# Substitutions in an antibody Fv against 2-hydroxy-3-oxopropionate reductase

Target, 2-hydroxy-3-oxopropionate reductase from Enterobacteriaceae: MKLGFIGLGIMGTPMAINLARAGHQLHVTTIGPVADELLSLGAVSVETARQVTEAADIIFIMVPDTPQVEEVSVG

Starting Fv, with heavy chain (HC) and light chain (LC) each numbered sequentially: VH: QITLKESGPTLVKPTQTLTLTCTFSGFSLDNDFDIDSWIRQPPGKALEWLALIIGDTYKSNNPSLKSRLTVTKDTSKNQVVLTMTNMDPVDTATYYCARMGERLGLAYWGQGTLVTVSS VL: DIQMTQSPSSLSTSVGDRVTITCRASQGIVKNLAWYQQKPGKAPKLLIYEASSLQSGVASRFSGSGSGTDFTFTISSLQPEDVATYFCQQELTSLFTFGQGTKLEIK

Predicted complex (target, then binder):
């Protein structure tokens, strides 16, 4: 199943790792670094919430971050 | 001042399609991470989640209502729109729009609009 | 999808009493649970987000606790203006669900 994470943090990272170990394809966006184990399990780190929502069937909402990505993604 | 207001018909006949509009004031609707939701409440009954939209493209609907629901966002009008097909008297309810706050939780709600489905 | 079950369905108690309402999720939702207060004829009002965080402007007698599947909402000392229906809601996933509500009355 294609799963999206908007945010990770202390609570979201263990959940994401468990879902990736179960064989789900993950796309994640977060301000901080993405855990190495999560990336090694095939999770895709993306820069914007749109990139997450375009790639996923179900979205996990861990840390809604309303201002974080505008510097990079749009002109 | 940040407000949400539902608008649309208050009386709908069975089988007709309901279209409700949520108009935002004091908010920008062009962010791709805003979460906006529709919720309804039959008189004297529990809240029922209907649908949400994240940004302007990702949509999620209550599976118990099958494909009766469509949600869209029009950023040029600061509006989120719910369409619900094949209305029935059991769909009589107060309909609310709401927006998730900067952290979790639906922090902003419209006042609600009562939609009565009757011949 | 994730079902939310509130207990009790209704509650009648006295001013000054401690009120406890519980909410159980059919599967783990971490701390992605909100509590709302709804007075007759009004829209719901967010009281608690992230299971235990107090929304700005909400009285300190309201609190929430729990994680995973079992959550508790508490009013430390019931006031007359707290007569309302209370709902929990999960928002772990993009398929939101509400509890059935708890109607709170004063004896």
């Amino acid at each position: 199943m294609k799963l999206g994470f908007i945010g990770l943090g202390i609570m979201g990272t263990p959940m994401a790792i468990n879902l990736a170990r179960a064989g789900h394809q993950l796309h994640v966006t977060t301000i901080g670094p993405v855990a190495d184990e999560l990336l090694s399990l095939g999770a895709v780190s993306v820069e914007t919430a749109r990139q997450v929502t375009e790639a996923a069937d179900i979205i996990f909402i861990m840390v809604p971050d309303t201002p974080q990505v505008e510097e990079v993604s749009v002109g | 001042q940040i407000t949400l207001k539902e608008s649309g018909p208050t009386l709908v006949k069975p089988t007709q399609t309901l279209t409700l509009t949520c108009t935002f004031s004091g908010f920008s609707l062009d962010n791709d991470f805003d979460i906006d939701s529709w919720i309804r409440q039959p008189p004297g009954k529990a809240l029922e989640w209907l649908a949400l939209i994240i940004g302007d493209t990702y949509k999620s609907n209550n599976p118990s209502l099958k494909s009766r629901l469509t949600v869209t966002k029009d950023t040029s009008k600061n509006q989120v729109v719910l369409t619900m097909t094949n209305m029935d008297p059991v769909d009589t309810a107060t309909y609310y729009c709401a927006r998730m706050g900067e952290r979790l939780g639906l922090a902003y709600w419209g006042q609600g609009t009562l939609v009565t489905v009757s011949s | 999808d994730i079902q939310m079950t509130q207990s009790p369905s209704s509650l009648s108690t006295s001013v000054g009493d401690r009120v406890t309402i519980t909410c159980r999720a059919s599967q783990g939702i971490v701390k992605n649970l909100a509590w709302y207060q709804q007075k007759p004829g009004k829209a719901p009002k967010l009281l608690i987000y992230e299971a235990s965080s107090l929304q700005s402007g909400v009285a300190s007698r309201f609190s929430g606790s729990g994680s995973g599947t079992d959550f508790t909402f508490t009013i430390s000392s019931l006031q007359p203006e707290d007569v309302a229906t209370y709902f929990c809601q999960q928002e772990l996933t993009s398929l939101f669900t509400f509890g059935q509500g708890t109607k709170l009355e004063i004896k």

Nothing here was measured; all structures and outcomes are computed predictions.

## 1. LC p.Phe96Val

Problem: LC Phe96, in CDR-L3, rests against target Ile61. Describe the predicted binding consequence of p.Phe96Val.

Solution: Decline. The mutant cannot be placed reliably on the target, perhaps because valine is too short to cover Ile61. The starting design stays.

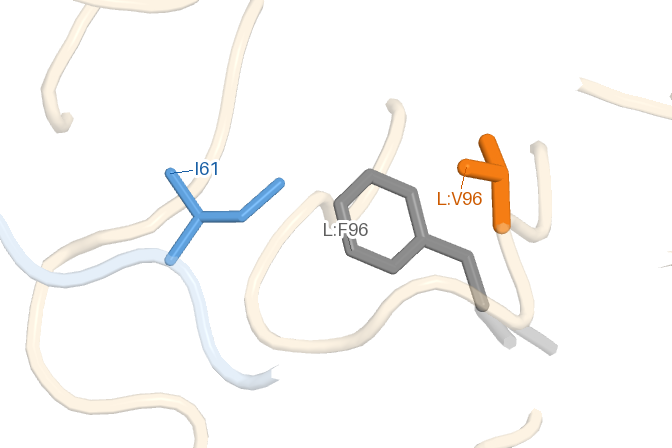
LC p.Phe96Val beside target Ile61, with the old side chain gray, the new one orange and the target blue. In every panel, a dashed line is a polar contact in that particular model; the text goes by what most predictions agree on, which may be fewer bonds.

## 2. HC p.Gly55Leu and p.Glu102Asp

Problem: Neither HC Gly55 (CDR-H2) nor HC Glu102 (CDR-H3) touches the target consistently. Are these substitutions likely to reinforce the interaction?

Solution: Yes, it is likely reinforced, and both carry forward. Leu55 lies against target Arg50, while Asp102 makes no lasting contact. Nearby, HC Thr57 gains a hydrogen bond to target Thr53, and HC Tyr58 now packs against target Asp57. Leucine may settle CDR-H2 onto the target helix, though its effect is not isolated.

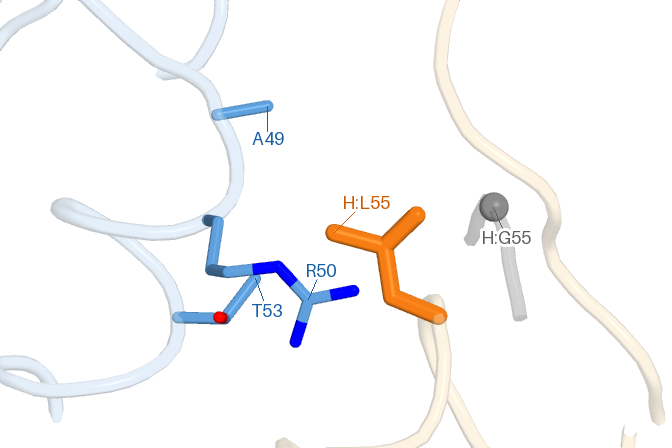
HC p.Gly55Leu with target Ala49, Arg50 and Thr53.

## 3. HC p.Tyr58His and LC p.Ser94Trp

Problem: HC Tyr58 touches target Thr53, Asp57 and Ile59 and hydrogen-bonds to the Asp57 backbone. LC Ser94 lies against target Ile59, bonding to its backbone through both main chain and hydroxyl. How does this pair of substitutions look for binding?

Solution: Very poor; predicted binding deteriorates sharply, and the pair is dropped. No dependable binding mode emerges. Tryptophan may crowd the backbone pairing, and histidine offers less nonpolar surface.

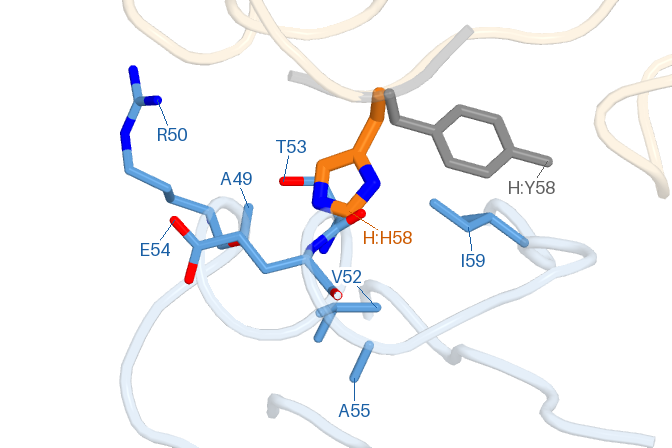
HC p.Tyr58His laid onto the earlier design's pose, near target Arg50, Thr53, Glu54 and Ile59.

## 4. HC p.Asp56Ile and p.Tyr58Gln

Problem: HC Asp56 forms a salt bridge with target Arg50, and HC Tyr58 spans target Thr53, Asp57 and Ile59. Explain what these substitutions do to binding.

Solution: They severely impair predicted binding and are discarded. The Fv's position becomes uncertain, plausibly because CDR-H2 loses a complementary charge and an aromatic ring together.

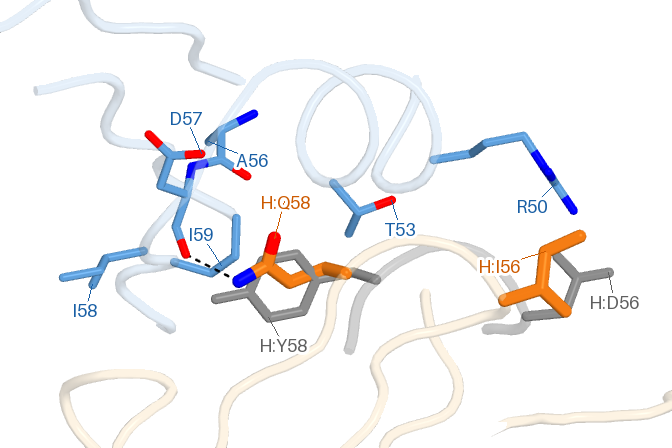
HC p.Asp56Ile and p.Tyr58Gln with target Arg50, Thr53, Asp57 and Ile59.

## 5. HC p.Asp56Glu and LC p.Ser94Met

Problem: HC Asp56 pairs with target Arg50, and LC Ser94 bonds to the backbone of target Ile59. Briefly describe this mutant's predicted binding consequence.

Solution: Steep decline, so it is not kept. The model finds no convincing complex. Glutamate preserves the charge, which makes methionine, bulkier than serine and lacking its hydroxyl, the likelier cause.

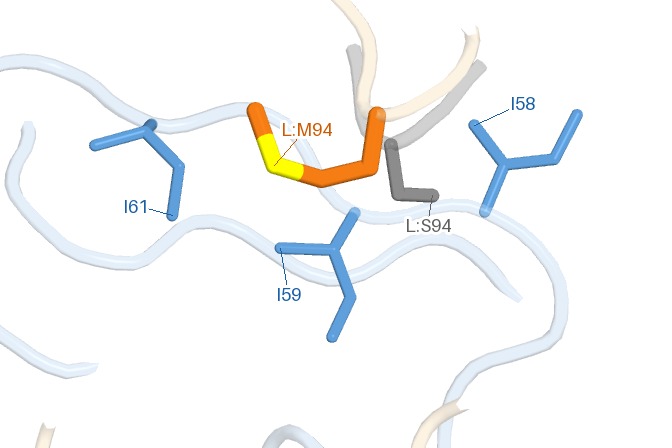
LC p.Ser94Met with target Ile58, Ile59 and Ile61.

## 6. LC p.Glu91Asp and p.Leu92Ser

Problem: In CDR-L3, LC Glu91 only grazes target Ile61. LC Leu92 sits against target Met15 and Phe60, and its backbone bonds to that of Ile61. Is this mutant likely to reinforce the interaction?

Solution: No, it likely undermines it and is set aside. Asp91 remains marginal. Ser92 keeps the backbone bond but loses the hydrophobic packing, which probably contributes to the decline.

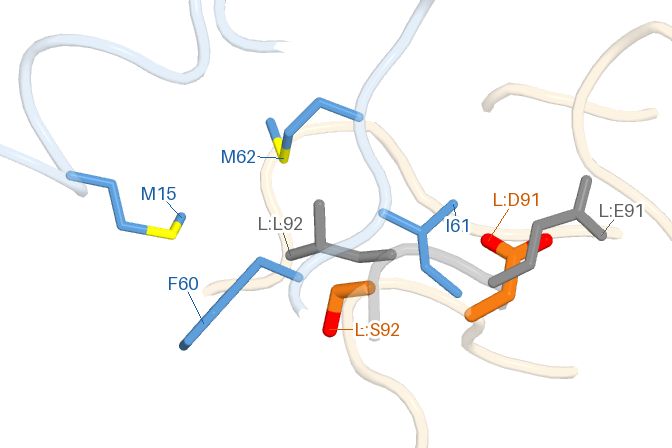
LC p.Glu91Asp and p.Leu92Ser with target Met15, Phe60, Ile61 and Met62.

## 7. LC p.Gly28Ala and p.Leu92Glu

Problem: LC Gly28, in CDR-L1, has no regular target partner, while LC Leu92 covers target Met15 and Phe60. How do these substitutions look for binding?

Solution: Poor; modelled binding deteriorates, and neither is kept. Ala28 finds no partner, and Glu92 retains only the backbone bond to target Ile61. A carboxylate seems ill suited to this greasy patch.

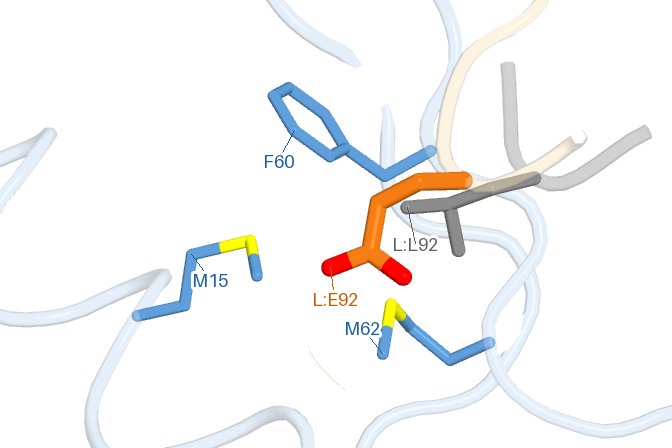
LC p.Leu92Glu with target Met15, Phe60 and Met62.

## 8. HC p.Tyr58Phe

Problem: HC Tyr58 touches target Thr53, Asp57 and Ile59, and its hydroxyl bonds to the Asp57 backbone. Explain what removing that hydroxyl does to binding.

Solution: It enhances predicted binding, giving the best design so far. Phe58 loses the hydrogen bond but keeps the packing and adds target Ile58. The ring appears to be what matters; a hydroxyl's bond may not repay the cost of shedding water.

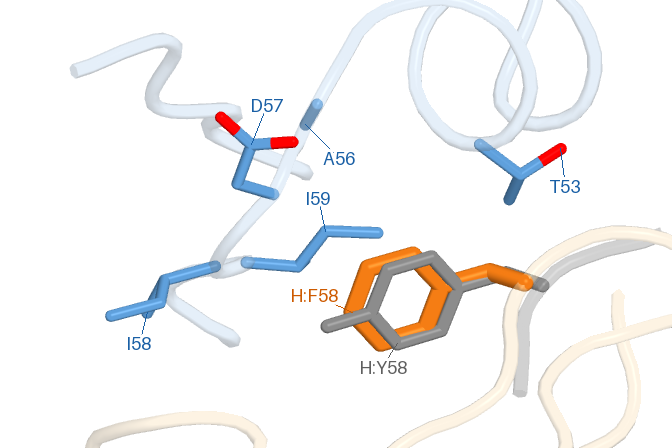
HC p.Tyr58Phe with target Thr53, Asp57, Ile58 and Ile59.

## 9. HC p.Ile54Pro and p.Leu104Ile

Problem: HC Ile54 (CDR-H2) contacts target Thr53 and Ile59, and HC Leu104 (CDR-H3) contacts target Ile61. Briefly describe this mutant's predicted binding consequence.

Solution: Large decline, and both substitutions are dropped. No trustworthy arrangement is found. Proline may distort CDR-H2 by restricting its backbone, although the altered branching at 104 could also contribute.

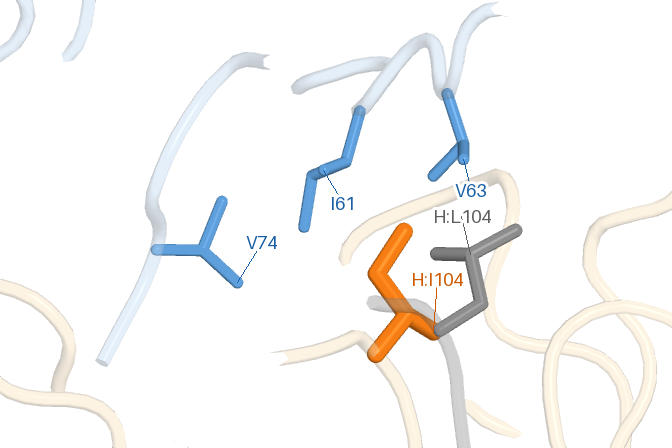
HC p.Leu104Ile with target Ile61, Val63 and Val74.

## 10. LC p.Glu91Ser

Problem: LC Glu91 makes only glancing contact with target Ile61. Is p.Glu91Ser likely to reinforce the interaction?

Solution: Yes, it is likely reinforced, and serine carries forward. Ser91 is equally peripheral, while packing recedes between HC Ile54 and target Ile59 and between LC Phe96 and target Ile61. These contacts do not explain the gain. Removing a charge near a nonpolar surface may help, which the earlier aspartate did not do.

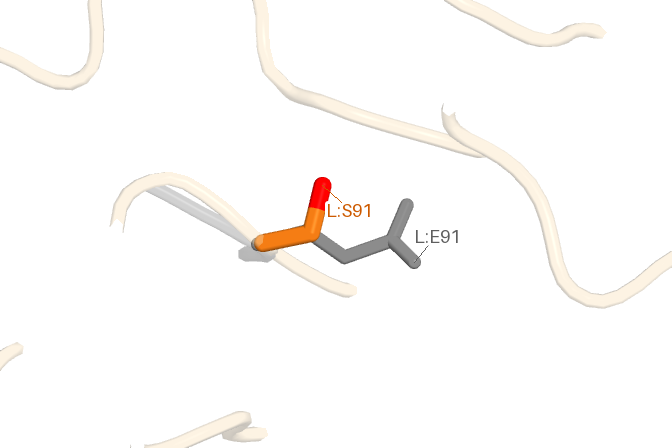
LC p.Glu91Ser, with no target residue close enough to draw.

## 11. LC p.Leu92Ile and p.Thr93Ile

Problem: LC Leu92 touches target Met15 and Phe60, and LC Thr93 touches target Ile58 and Phe60. How does isoleucine at both positions look for binding?

Solution: Poor; predicted binding deteriorates, and the mutant is discarded. Ile92 keeps the backbone bond to target Ile61 but trades leucine's packing partners for target Met62. Ile93 touches only Phe60. Shape apparently matters here as well as hydrophobicity.

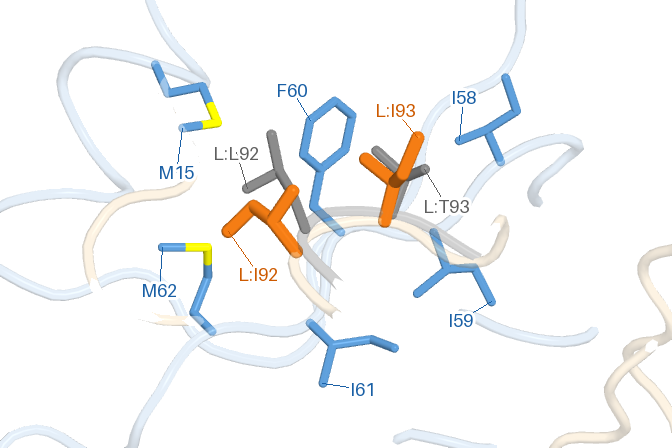
LC p.Leu92Ile and p.Thr93Ile with target Met15, Ile58, Phe60 and Met62.

## 12. HC p.Leu55Arg and LC p.Thr93Lys

Problem: HC Leu55 lies against target Arg50 and Val74, and LC Thr93 against target Ile58 and Phe60. Explain what these substitutions do to binding.

Solution: They greatly impair computed binding and are not kept. Arg55 still touches Arg50, bringing like charges together, and Lys93 loses Ile58. Repulsion and lost packing probably outweigh the new contacts of LC Val30 and Leu92 with target Met62.

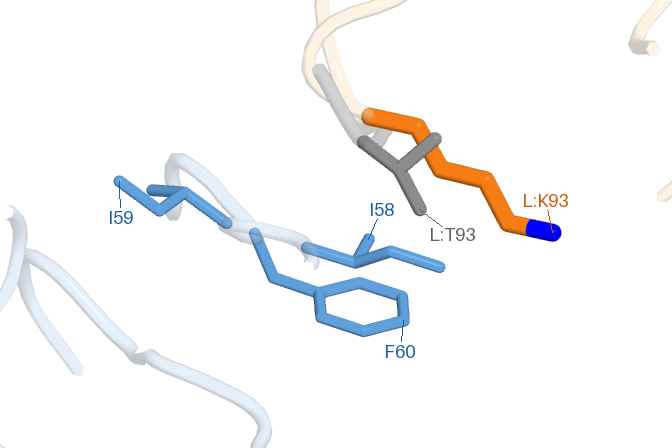
LC p.Thr93Lys with target Ile58, Ile59 and Phe60.

## 13. HC p.Thr57Asn and LC p.Asn32Phe

Problem: HC Thr57 hydrogen-bonds to target Thr53, and LC Asn32 (CDR-L1) to the backbone of target Ile61. Describe this mutant's predicted binding consequence.

Solution: Decline. Asn57 preserves its bond, but Phe32 swaps its own for packing against target Met11 and Met62, and LC Leu92 loses its backbone bond to Ile61. HC Ile54, Leu55 and Leu104 gain contact with target Ile59, Ala49 and Met62 respectively, seemingly too little to offset the lost bonds. Neither substitution stays.

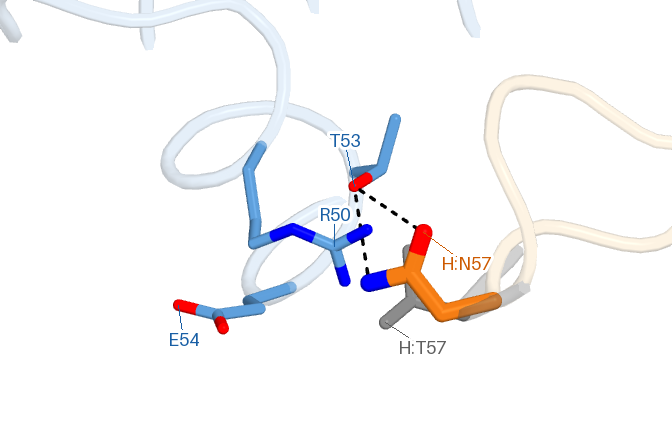
HC p.Thr57Asn with target Arg50, Thr53 and Glu54.

## 14. LC p.Phe96Tyr

Problem: In the best design so far, LC Phe96 only brushes target Ile61. Is p.Phe96Tyr likely to reinforce the interaction?

Solution: No, it is likely undermined, so phenylalanine stays. Tyr96 makes no persistent target contact. Its hydroxyl may fit poorly in nonpolar surroundings, though so small a contact change explains little.

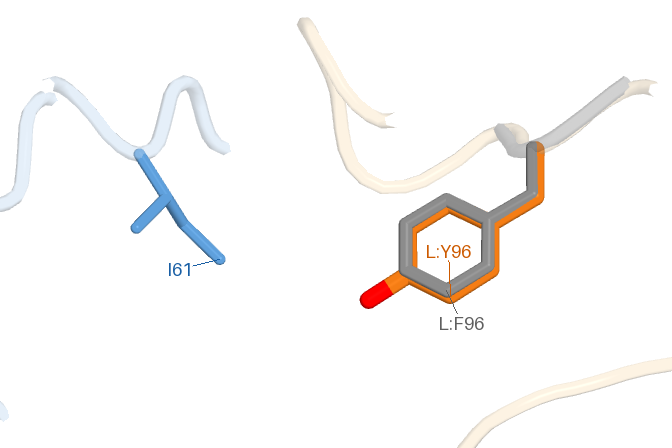
LC p.Phe96Tyr with target Ile61.

## 15. LC p.Val30Leu

Problem: LC Val30, in CDR-L1, rests on target Met11. How does p.Val30Leu look for binding?

Solution: Unremarkable, with predicted binding about unchanged, and valine stays. Leu30 reaches target Met15 and Met62 as well as Met11, suggesting that extra contact with these flexible methionines adds little.

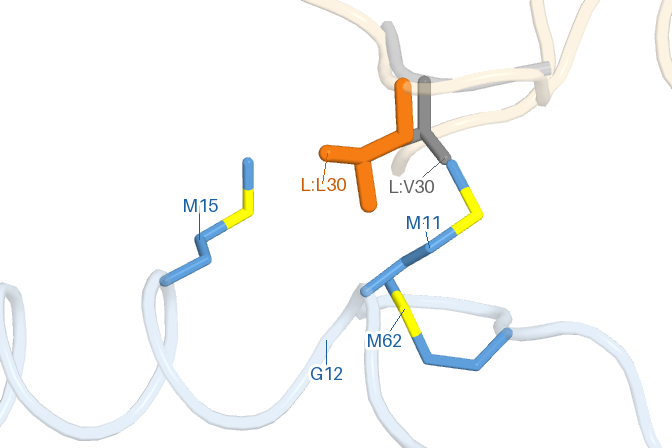
LC p.Val30Leu with target Met11, Gly12, Met15 and Met62.

## 16. HC p.Asp56Glu and p.Leu104Gly

Problem: HC Asp56 pairs with target Arg50, and HC Leu104 touches target Ile61 and Val63. Explain what these substitutions do to binding.

Solution: They enhance predicted binding, and both carry forward. Glu56 keeps the salt bridge, while Gly104 scarcely reaches Val63. HC Ile54 regains its packing with target Ile59, as does LC Phe96 with Ile61. The longer acid, the slimmer CDR-H3 or both may let the Fv seat better. Glutamate's acceptance here also points to LC Met94 as the trouble in mutant 5.

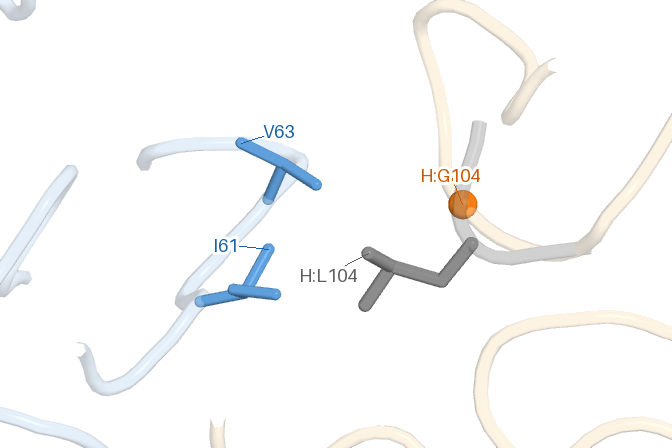
HC p.Leu104Gly with target Ile61 and Val63.

## 17. HC p.Glu56Tyr

Problem: HC Glu56 forms the salt bridge with target Arg50. Describe the predicted binding consequence of p.Glu56Tyr.

Solution: Decline. Tyr56 merely skims Arg50, and HC Thr57 loses its bond to target Thr53 and its contact with target Glu54, although HC Leu55 picks up target Ala49. The salt bridge probably helps position the neighbouring loop residues. Glutamate stays.

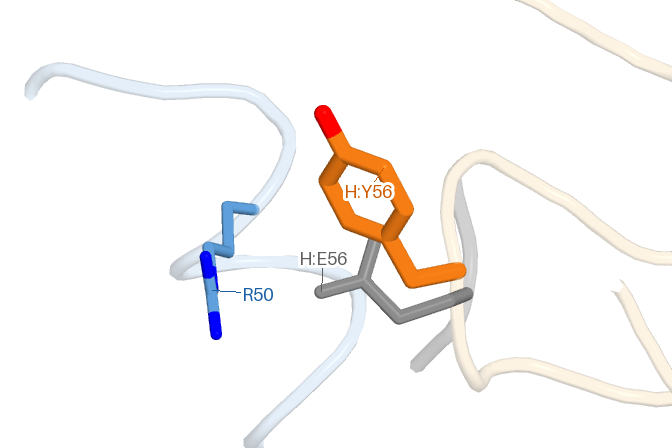
HC p.Glu56Tyr with target Arg50.

## 18. HC p.Asp102Met and LC p.Asn32Trp

Problem: HC Asp102 grazes target Val63, and LC Asn32 bonds to the backbone of target Ile61. Are these substitutions likely to reinforce the interaction?

Solution: No, they likely undermine it and are dropped. Met102 remains peripheral, while Trp32 exchanges the hydrogen bond for contact with target Met62. As with phenylalanine, a ring seems a poor replacement for that bond.

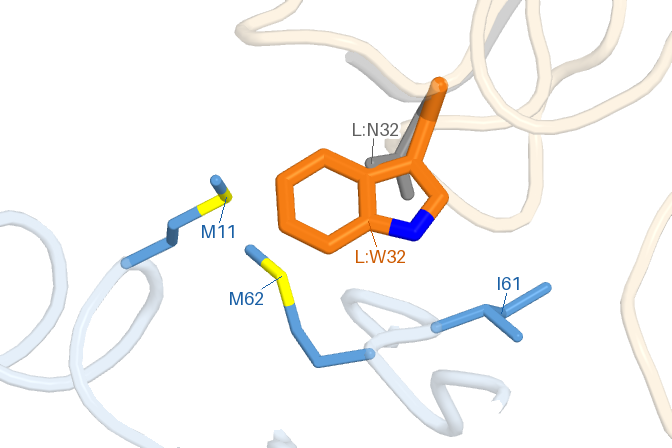
LC p.Asn32Trp with target Met11, Ile61 and Met62.

## What this target wants from a binder

The overall best is mutant 16, predicted to bind far better than the start. It carries HC p.Gly55Leu, p.Asp56Glu, p.Tyr58Phe, p.Glu102Asp and p.Leu104Gly, with LC p.Glu91Ser.

Final sequence: VH: QITLKESGPTLVKPTQTLTLTCTFSGFSLDNDFDIDSWIRQPPGKALEWLALIILETFKSNNPSLKSRLTVTKDTSKNQVVLTMTNMDPVDTATYYCARMGDRGGLAYWGQGTLVTVSS VL: DIQMTQSPSSLSTSVGDRVTITCRASQGIVKNLAWYQQKPGKAPKLLIYEASSLQSGVASRFSGSGSGTDFTFTISSLQPEDVATYFCQQSLTSLFTFGQGTKLEIK

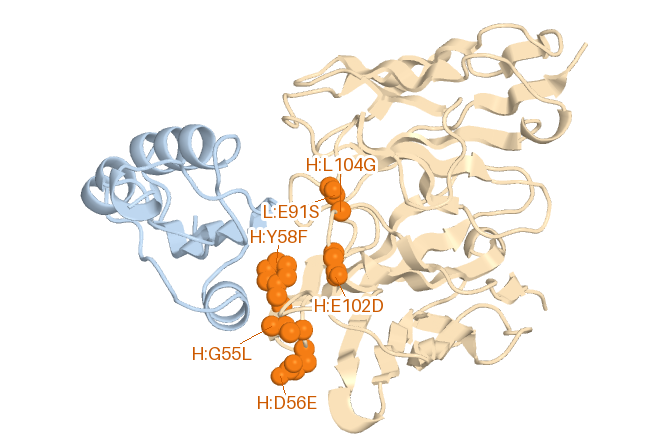
The final complex, with the target pale blue, the binder pale orange and side chains that differ from the start as orange spheres.

The predictions favor a binder that hydrogen-bonds to the backbone of the target strand from Ile58 to Ile61 and covers its nonpolar side chains. LC Asn32, Leu92 and Ser94 supply the bonds, with compact polar side chains preferred at 32 and 94. Leucine at LC 92 suits target Met15 and Phe60, threonine at LC 93 suits target Ile58 and Phe60, and phenylalanine at LC 96 suits target Ile61. Small, neutral serine is preferred to glutamate at LC 91.

In CDR-H2, the predictions favor aliphatic residues at HC 54 and 55, an acid at HC 56 facing target Arg50, a hydrogen-bonding side chain at HC 57 for target Thr53, and phenylalanine at HC 58.

They disfavor positive charge beside target Arg50, proline at HC 54, bulk at LC 32 or 94, and polar side chains at LC 92, although these warnings all come from paired substitutions. Added packing is not expected to pay when it costs the salt bridge or the hydrogen bonds to the strand.